Designing a helical minibinder against a BlaI/MecI/CopY family regulator

This site posed the problem of covering a long stretch of hydrophobic side chains while accommodating the charged and polar groups around them. It lay mostly on helices of a putative BlaI/MecI/CopY family transcriptional regulator from Zunongwangia, and the starting design, a 69-residue minibinder, met it mainly with two helices of its own. All structures and effects here were computed, not measured.

Target sequence, possibly one domain of the protein: MTAKSTLTLNEQLCFPVYGSTRIISRLYQPVLAKLQLSYPEYLVMLTLWENREVNIGQIRRQLYLNKESLMPILNSLQQKDFISIKEQTPDALETKIHITKTGKALKTRAKRIPFSLSRVLNTPVEELGSMQLLIKNFLNRFEKKK

Starting binder: SEEMTIEEMKEEFMKLKKHFKKRIKENPDPEQAKDLKQLLLSFEQLLKAFLKEEDPGAYEEFEKMLKNA

Predicted structure:
């Protein structure tokens, strides 16, 4: 057993994914603070701004989160009055999430903030296309392993 | 197809590397340049890890491409 040679960060296959997520989240945080949102909360709001009504199962699948990770995010958004969780069902994944009037108004503020990876990285969107393709490709491959 | 081929993945990474290297070199903000460099390295390591598992021959070719670039 050669534990020292196999326990470096460079040898961890998942570390680049973790590292990229951390860098992106850090870069977005100053902008998201203007909206009173964490990055995971912002992703949930993006889902609701696009689809007026979703259930927990849909959000979980779309954001690659388990229910245990998602519930604290939803509770925080509800406490901020951005969403409402009104109908408890026997199947928690079928519980519907409704965007509030305050949550709808937040979309208008979000559109006014120069909020894109292109701006955060000071890099034209055309030059970021390859990064988006690579990320989507890896996500698709991970989903198909199920 | 829905999946990129290994050659397409290598080509897209090299495009990304070219663009990021230009932005890093020309960026007046050292913090943004550092972030771009760290992102590029993260994607490089992700692709290396994938190729090493899926196609060791393509992994070795990729290593040579990086060395020559």
């Amino acid at each position: 057993m050669t534990a020292k040679s196999t326990l470096t960060l460079n040898e961890q296959l998942c570390f680049p994914v973790y590292g990229s997520t951390r860098i992106i989240s850090r870069l977005y945080q100053p902008v998201l603070a203007k909206l009173q949102l964490s990055y995971p909360e912002y992703l949930v709001m993006l889902t609701l701004w696009e689809n007026r009504e979703v259930n927990i199962g849909q959000i979980r699948r779309q954001l690659y989160l388990n229910k245990e990770s998602l519930m604290p995010i939803l509770n925080s958004l509800q406490q901020k009055d951005f969403i409402s969780i009104k109908e408890q069902t026997p199947d928690a994944l079928e519980t519907k999430i409704h965007i509030t009037k305050t949550g709808k108004a937040l979309k208008t503020r979000a559109k006014r903030i120069p909020f894109s990876l292109s701006r955060v990285l000071n890099t034209p969107v055309e030059e970021l296309g390859s990064m988006q393709l690579l990320i989507k490709n890896f996500l698709n491959r991970f989903e198909k392993k199920k | 197809s829905e999946e990129m081929t290994i050659e397409e993945m290598k080509e897209e990474f090299m495009k990304l590397k070219k663009h990021f290297k230009k932005r890093i070199k020309e960026n007046p903000d050292p913090e943004q340049a550092k972030d771009l460099k760290q992102l590029l390295l993260s994607f490089e390591q992700l692709l290396k890890a994938f190729l090493k598992e899926e196609d060791p021959g393509a992994y070795e070719e990729f290593e040579k491409m990086l060395k020559n670039a």

Each mutant was made from, and compared with, the best design up to that point, called the reference.

1. With Asn27→Gln, the binder was predicted to hold the target about as firmly as before. This loop residue only grazed the target's Asn122, and the longer amide added no more than a brush with Leu121. The starting design remained the reference.

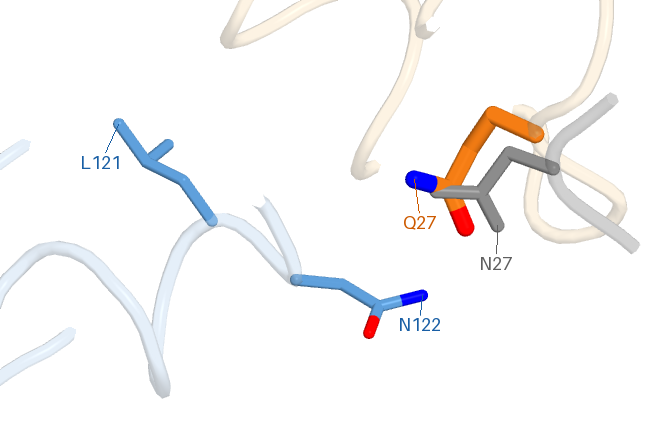
Binder Asn27→Gln near target Leu121 and Asn122, with the old side chain gray, the new one orange and target residues blue. Only one of the repeated predictions is pictured each time, with dashes for its possible hydrogen bonds; the text counts only contacts that most of the models share.

2. Replacing Glu12 with Met loosened the predicted hold, and the change was dropped. In the first helix, the glutamate had hydrogen-bonded to the target's Ser130 and lain against Leu133 and Leu134. Methionine lacks the carboxylate, but the mutant could not be placed reliably, so the cause remained uncertain.

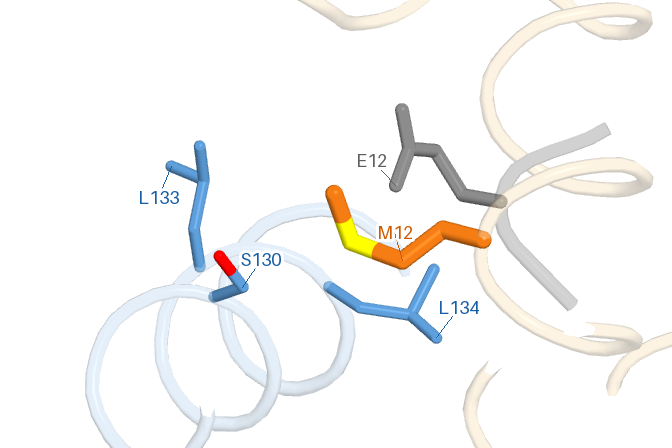
Binder Glu12→Met with target Ser130, Leu133 and Leu134.

3. For His19→Tyr, predicted binding went down, and histidine stayed. It had rested against the target's Glu127 from the first helix. The larger phenol may have fitted poorly there, although no dependable model of the complex emerged to show it.

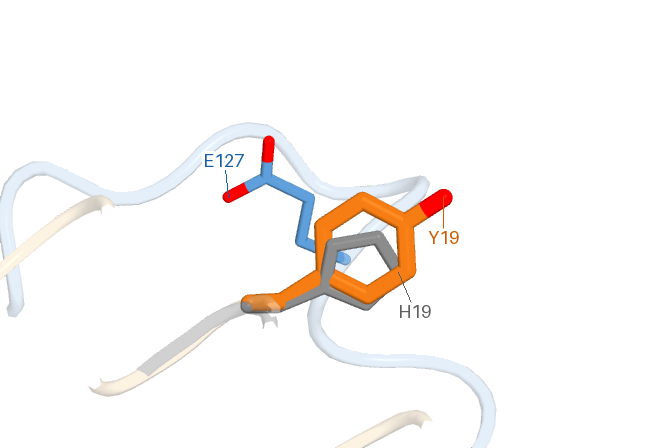
Binder His19→Tyr, laid onto the earlier design's pose, beside target Glu127.

4. The mutant combining Leu36→Ile, Gln38→Ile, Leu39→Asp and Glu53→Asp performed far worse than the reference in the predictions and was discarded. All four lay in the second helix. Leu36 had touched the target's Leu121, and Leu39 its Ser20, Ile23 and Leu121, while the other two made little or no contact. A carboxylate in that largely nonpolar setting was the likeliest culprit, but it was not tested alone and the binding mode was unresolved.

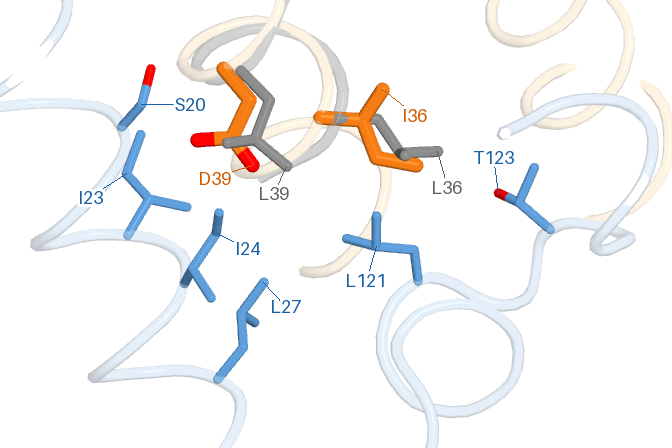
Binder Leu39→Asp and Leu36→Ile, laid onto the earlier design's pose, with target Ser20, Ile23, Ile24, Leu27, Leu121 and Thr123.

5. With Phe43→Met, the modelled binder held the target more firmly. From the second helix, the ring had contacted the target's Met131 and Ile135; methionine kept both and also reached Leu134. A flexible chain presumably followed this surface better than a rigid ring. Although binder Glu12 and Ala49 gave up some contact, this became the reference.

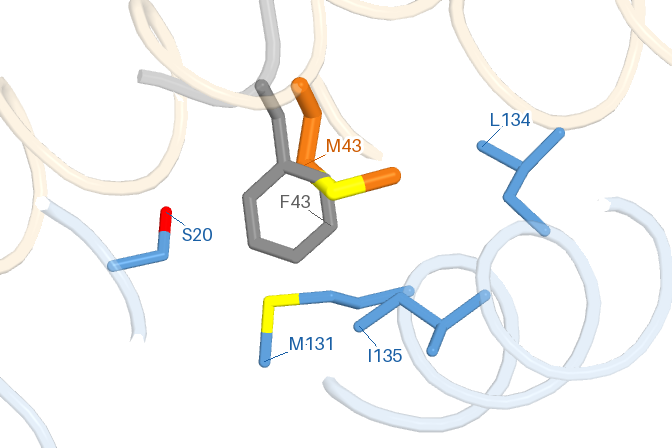
Binder Phe43→Met with target Ser20, Met131, Leu134 and Ile135.

6. Exchanging Arg23 for Tyr made the predicted hold far looser, so arginine was retained. This first-helix residue had lain along the target's Thr123 and Pro124 and formed a salt bridge with Glu127. Tyrosine offers neither the charge nor the flexibility, which plausibly explained why the mutant found no convincing position.

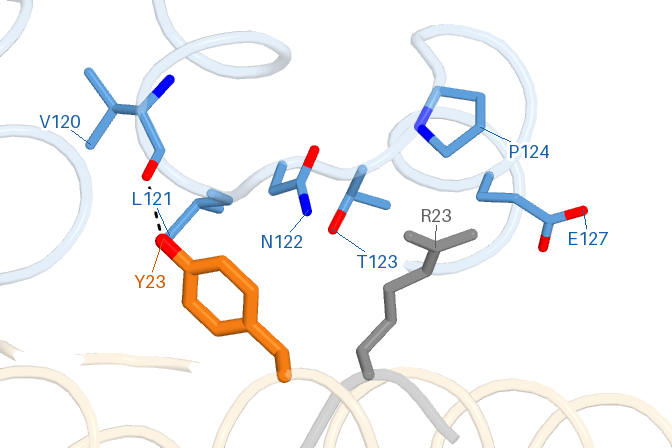
Binder Arg23→Tyr with target Val120 through Pro124 and Glu127.

7. For Met9→Ala, Phe20→Leu, Gln45→Leu and Phe50→Leu together, computed binding fell steeply, and none was kept. On the target, the original residues had covered Leu134 and Phe138 (from Met9), Leu128 (Phe20), Pro16 (Gln45), and Phe138 and Arg141 (Phe50). Shrinking three hydrophobic side chains at once may have left gaps, but no trustworthy structure was available to confirm this.

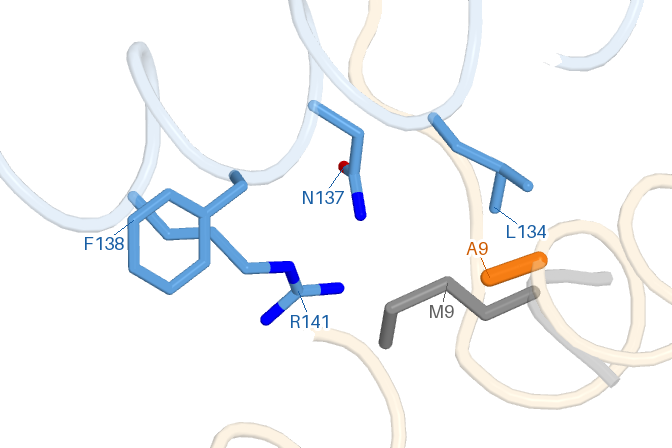
Binder Met9→Ala with target Leu134, Asn137, Phe138 and Arg141.

8. The mutant carrying Met4→Gln, Met9→Thr, Leu36→Tyr and Leu46→Met was predicted to perform far worse than the reference and was set aside. Met4, in the N-terminal loop, had made backbone hydrogen bonds to the target's Asn137 and Arg141, while the other three had met nonpolar target residues, Leu46 touching Val17 and Phe138. Making both methionines polar may have been costly, but the geometry was uncertain and no single replacement could be blamed.

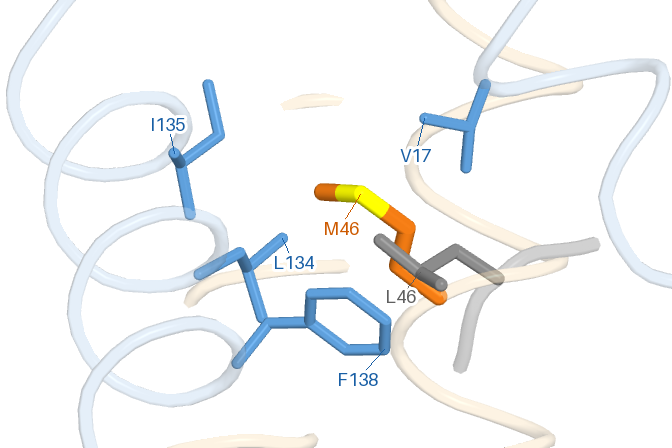
Binder Leu46→Met with target Val17, Leu134, Ile135 and Phe138.

9. With Asn27→Gln, now in the Met43 background, the binder was expected to hold the target just as firmly. Either amide merely skimmed the target's Leu121 and Asn122, so the extra methylene apparently had little to offer. The reference was unchanged.

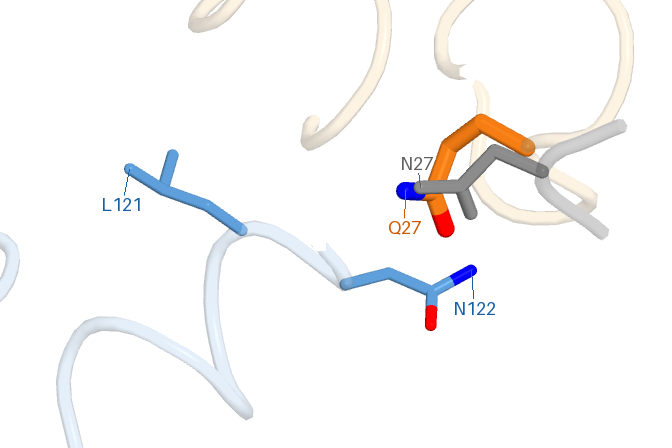
Binder Asn27→Gln with target Leu121 and Asn122.

10. Combining Glu12→Gln, Gln32→Phe, Leu39→Met and Glu53→Asp greatly loosened the computed hold, and the set was rejected. It altered hydrogen-bond partners of the target's Ser130 (Glu12) and Val120 backbone (Gln32), along with Leu39's fit against Ser20, Ile23 and Leu121 and Glu53's contact with Met1. With no credible arrangement for the mutant, these effects could not be separated.

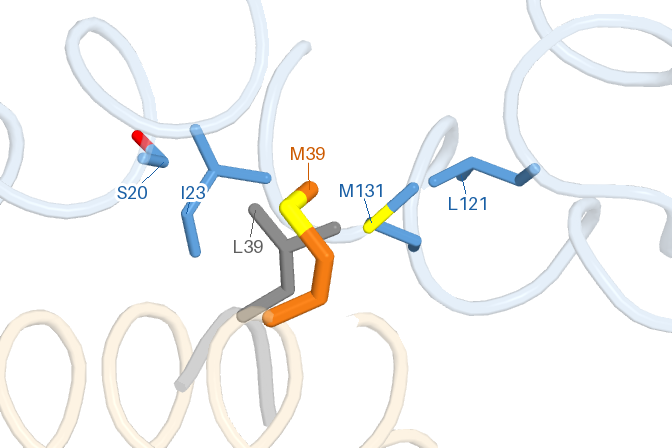
Binder Leu39→Met with target Ser20, Ile23, Leu121 and Met131.

11. For Met9→Phe, Leu16→Phe, Arg23→Lys and Ala49→Val, predicted binding was sharply down, and the reference stood. Two rings replaced aliphatic chains facing the target's Leu134 and Phe138 (Met9) and its Ser130 and Met131 (Leu16), possibly crowding the first helix. Lysine kept the charge opposite target Glu127 but shortened the reach, and Ala49 had hardly met Leu13. The complex was too poorly defined to single out a cause.

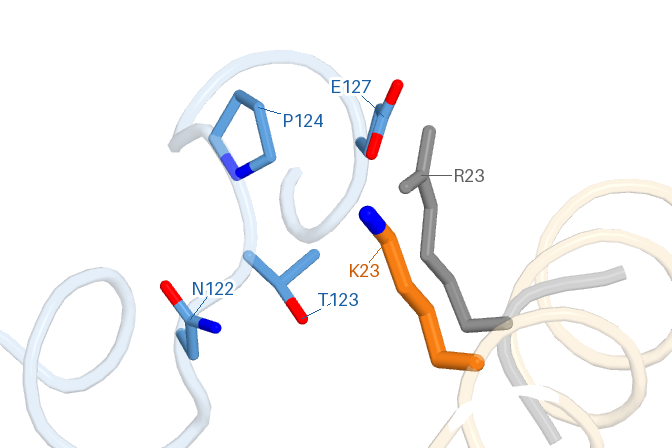
Binder Arg23→Lys with target Asn122, Thr123, Pro124 and Glu127.

12. The mutant with Lys15→Arg, Ser42→Asn, Ala49→Ile and Phe50→Ile outperformed the reference in the predictions and replaced it. Where lysine had only approached the target's Ser130, Arg15 hydrogen-bonded to it and paired with Glu127, though binder Glu12 lost its own bond to that serine. Asn42 preserved the contact with target Pro16 and the hydrogen bond to Ser20. Ile49 settled against target Leu13, Ile50 retained Phe138 and Arg141, and both reached Phe142. Either the new polar links or the wider hydrophobic coverage could have accounted for the gain.

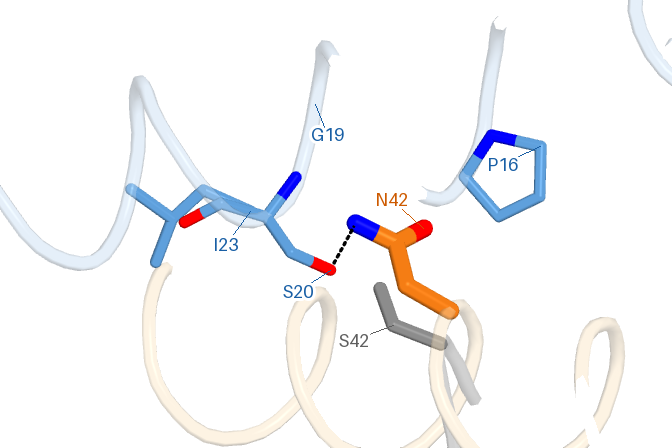
Binder Ser42→Asn with target Pro16, Gly19, Ser20 and Ile23.

13. With Asn27→Gln in this background, the modelled binder held the target about as firmly, and the replacement was not adopted. Both amides made only glancing contact with the target's Val120, Leu121 and Asn122. Polar links shifted elsewhere without net benefit, binder His19 bonding to target Glu127 as Arg15 let go.

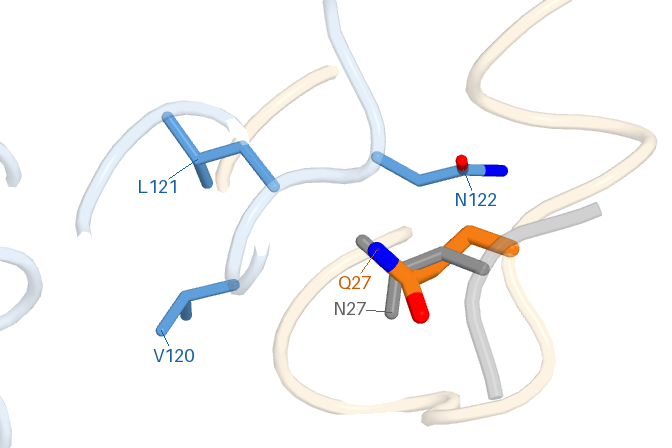
Binder Asn27→Gln with target Val120, Leu121 and Asn122.

14. Changing Ile49 to Met left the predicted hold neither tighter nor looser, and isoleucine stayed. Late in the second helix, methionine kept the target's Leu13 but traded Phe142 for Pro16, apparently an even exchange of nonpolar surface.

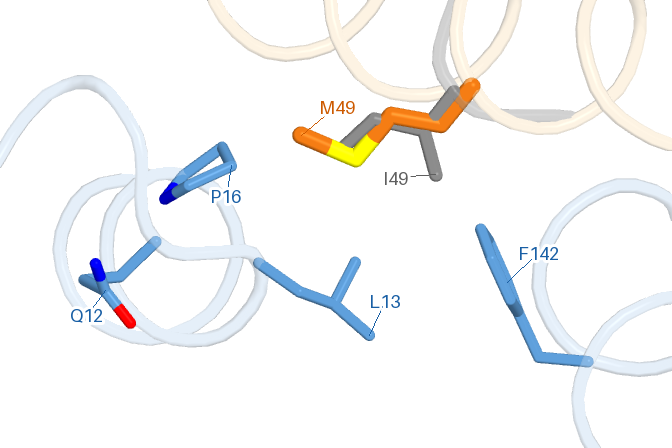
Binder Ile49→Met with target Gln12, Leu13, Pro16 and Phe142.

15. For Phe20→Met, computed binding went up, giving a new reference. Both side chains reached from the first helix to the target's Thr123 and Met131, so the partners alone did not explain the gain. The slimmer chain may have let the helix reseat: binder Leu16 met Glu127 and Glu12 regained Ser130, while Arg15 lost its polar links to both.

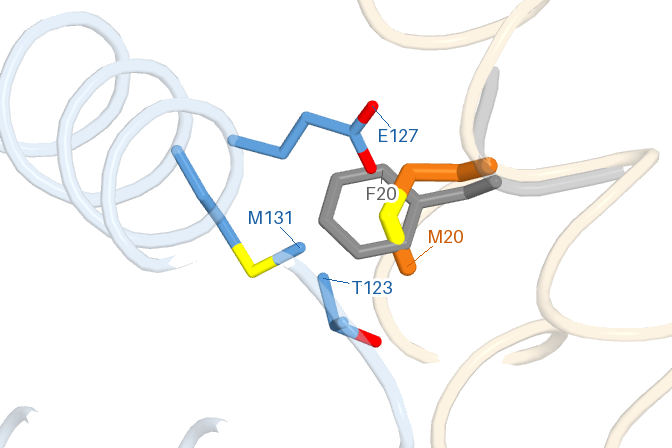
Binder Phe20→Met with target Thr123, Glu127 and Met131.

16. The mutant combining Ile6→Leu, Asn27→Gln, Gln32→Ile and Leu46→Met was predicted to perform better than the reference, and all four were carried forward. Leu6 lay against the target's Arg141, which isoleucine had scarcely reached. Gln27 hydrogen-bonded to the target backbone at Val120 as well as Leu121, and Ile32 offered those residues a hydrocarbon surface in place of an amide. Met46 added target Val17 to Pro16, Phe138 and Phe142. Credit could not be divided: Gln27 had been neutral alone, and Met46 had also appeared in the much poorer mutant 8.

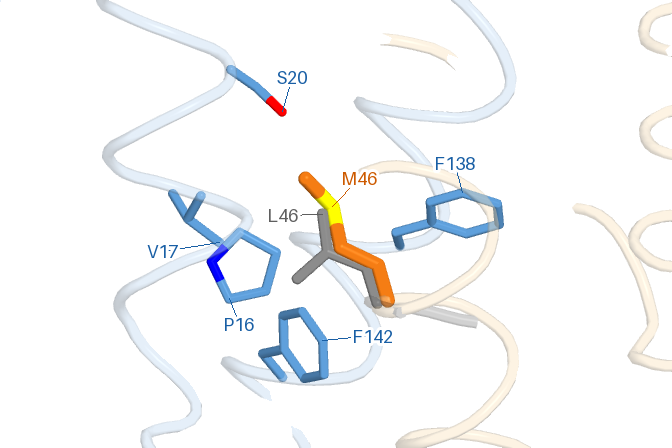
Binder Leu46→Met with target Pro16, Val17, Ser20, Phe138 and Phe142.

17. With Leu36→Lys, the binder was predicted to hold the target less firmly, and leucine was kept. Lysine hydrogen-bonded to the target's Thr123 and Leu121 backbone, but the packing against Leu121 disappeared, as did binder Met20's contact with Thr123. The new bonds apparently did not repay the lost packing and the cost of desolvating a charge.

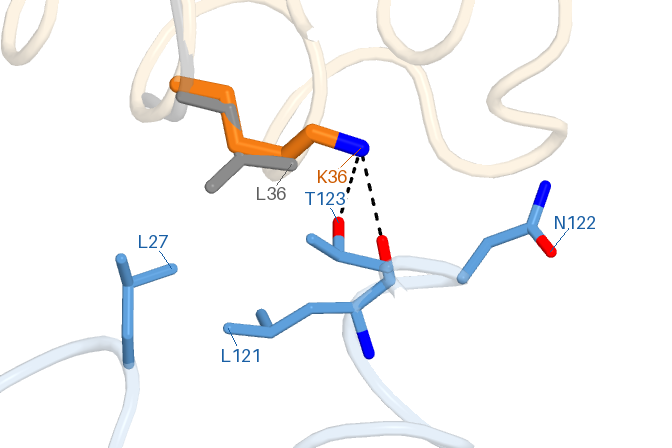
Binder Leu36→Lys with target Leu27, Leu121, Asn122 and Thr123.

18. Together, Ile32→Lys, Leu36→Met, Met43→Asn and Glu54→Gly made the computed hold far looser and were discarded. Met36 still met the target's Leu121, but Lys32 swapped packing for a hydrogen bond to the Val120 backbone. The short, polar Asn43 only brushed target Met131, Leu134 and Ile135 and lost Phe138, while Gly54 gave up the salt bridge to Arg141 and contact with Lys145. Uncovering the hydrophobic center probably mattered, though it was not isolated.

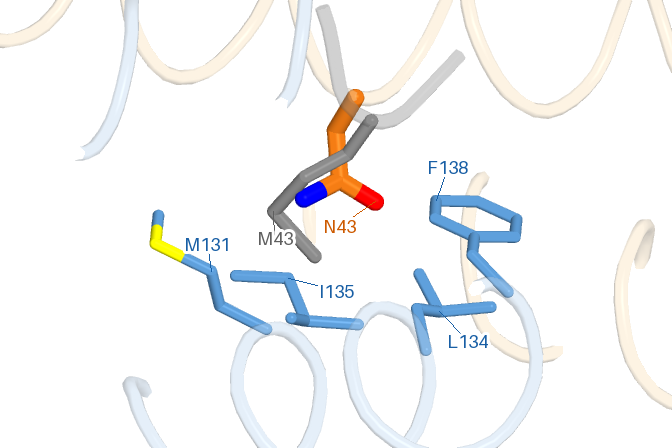
Binder Met43→Asn with target Met131, Leu134, Ile135 and Phe138.

19. For Glu12→Leu, predicted binding was flat, and glutamate stayed. Leucine lay against the target's Ser130 and Leu134, while the serine lost its hydrogen bonds from binder positions 12 and 15. The carboxylate thus seemed dispensable in this background, so its loss was at best an incomplete explanation for the earlier methionine result.

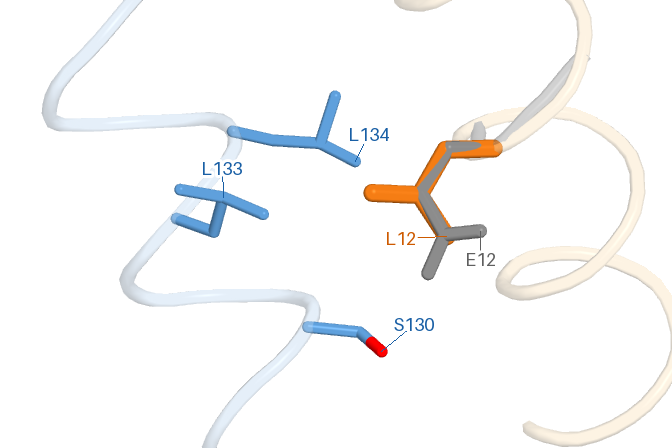
Binder Glu12→Leu with target Ser130, Leu133 and Leu134.

The best design overall was mutant 16, predicted to bind far better than the start and with a confidently modelled interface. It carried Ile6→Leu, Lys15→Arg, Phe20→Met, Asn27→Gln, Gln32→Ile, Ser42→Asn, Phe43→Met, Leu46→Met, Ala49→Ile and Phe50→Ile.

Final binder: SEEMTLEEMKEEFMRLKKHMKKRIKEQPDPEIAKDLKQLLLNMEQMLKIILKEEDPGAYEEFEKMLKNA

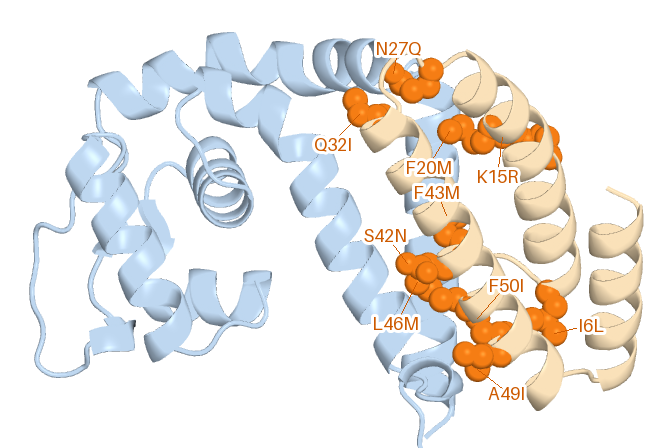
The whole final complex, with the target pale blue, the binder pale orange and side chains that differ from the start as orange spheres.

The predictions favored aliphatic coverage of the target's hydrophobic surface. The clearest evidence was for flexible methionine over phenylalanine at binder position 43, facing Met131, Leu134, Ile135 and Phe138, and at position 20, facing Thr123 and Met131. Leucine was preferred to lysine at position 36, against target Leu121. With support only from combined replacements, the models also favored binder Met9, Leu16 and Leu39, Ile32 against the target's Val120 and Leu121, and Met46 and Ile50 over its Phe138 and Phe142. Position 49 accepted isoleucine or methionine beside target Leu13.

Around this core, the favored design placed complementary charges: binder Arg15 and Arg23 near the target's Glu127, Asp35 at Arg26, and Glu54 at Arg141. Its N-terminal backbone also hydrogen-bonded to target Asn137 and Arg141. Binder position 27 tolerated either amide, and position 12 took glutamate or leucine, though methionine fared worse in the starting design. The predictions argued against tyrosine at binder positions 19 and 23, and against putting charged or short polar side chains where hydrophobic ones covered the target, even when a new hydrogen bond was on offer.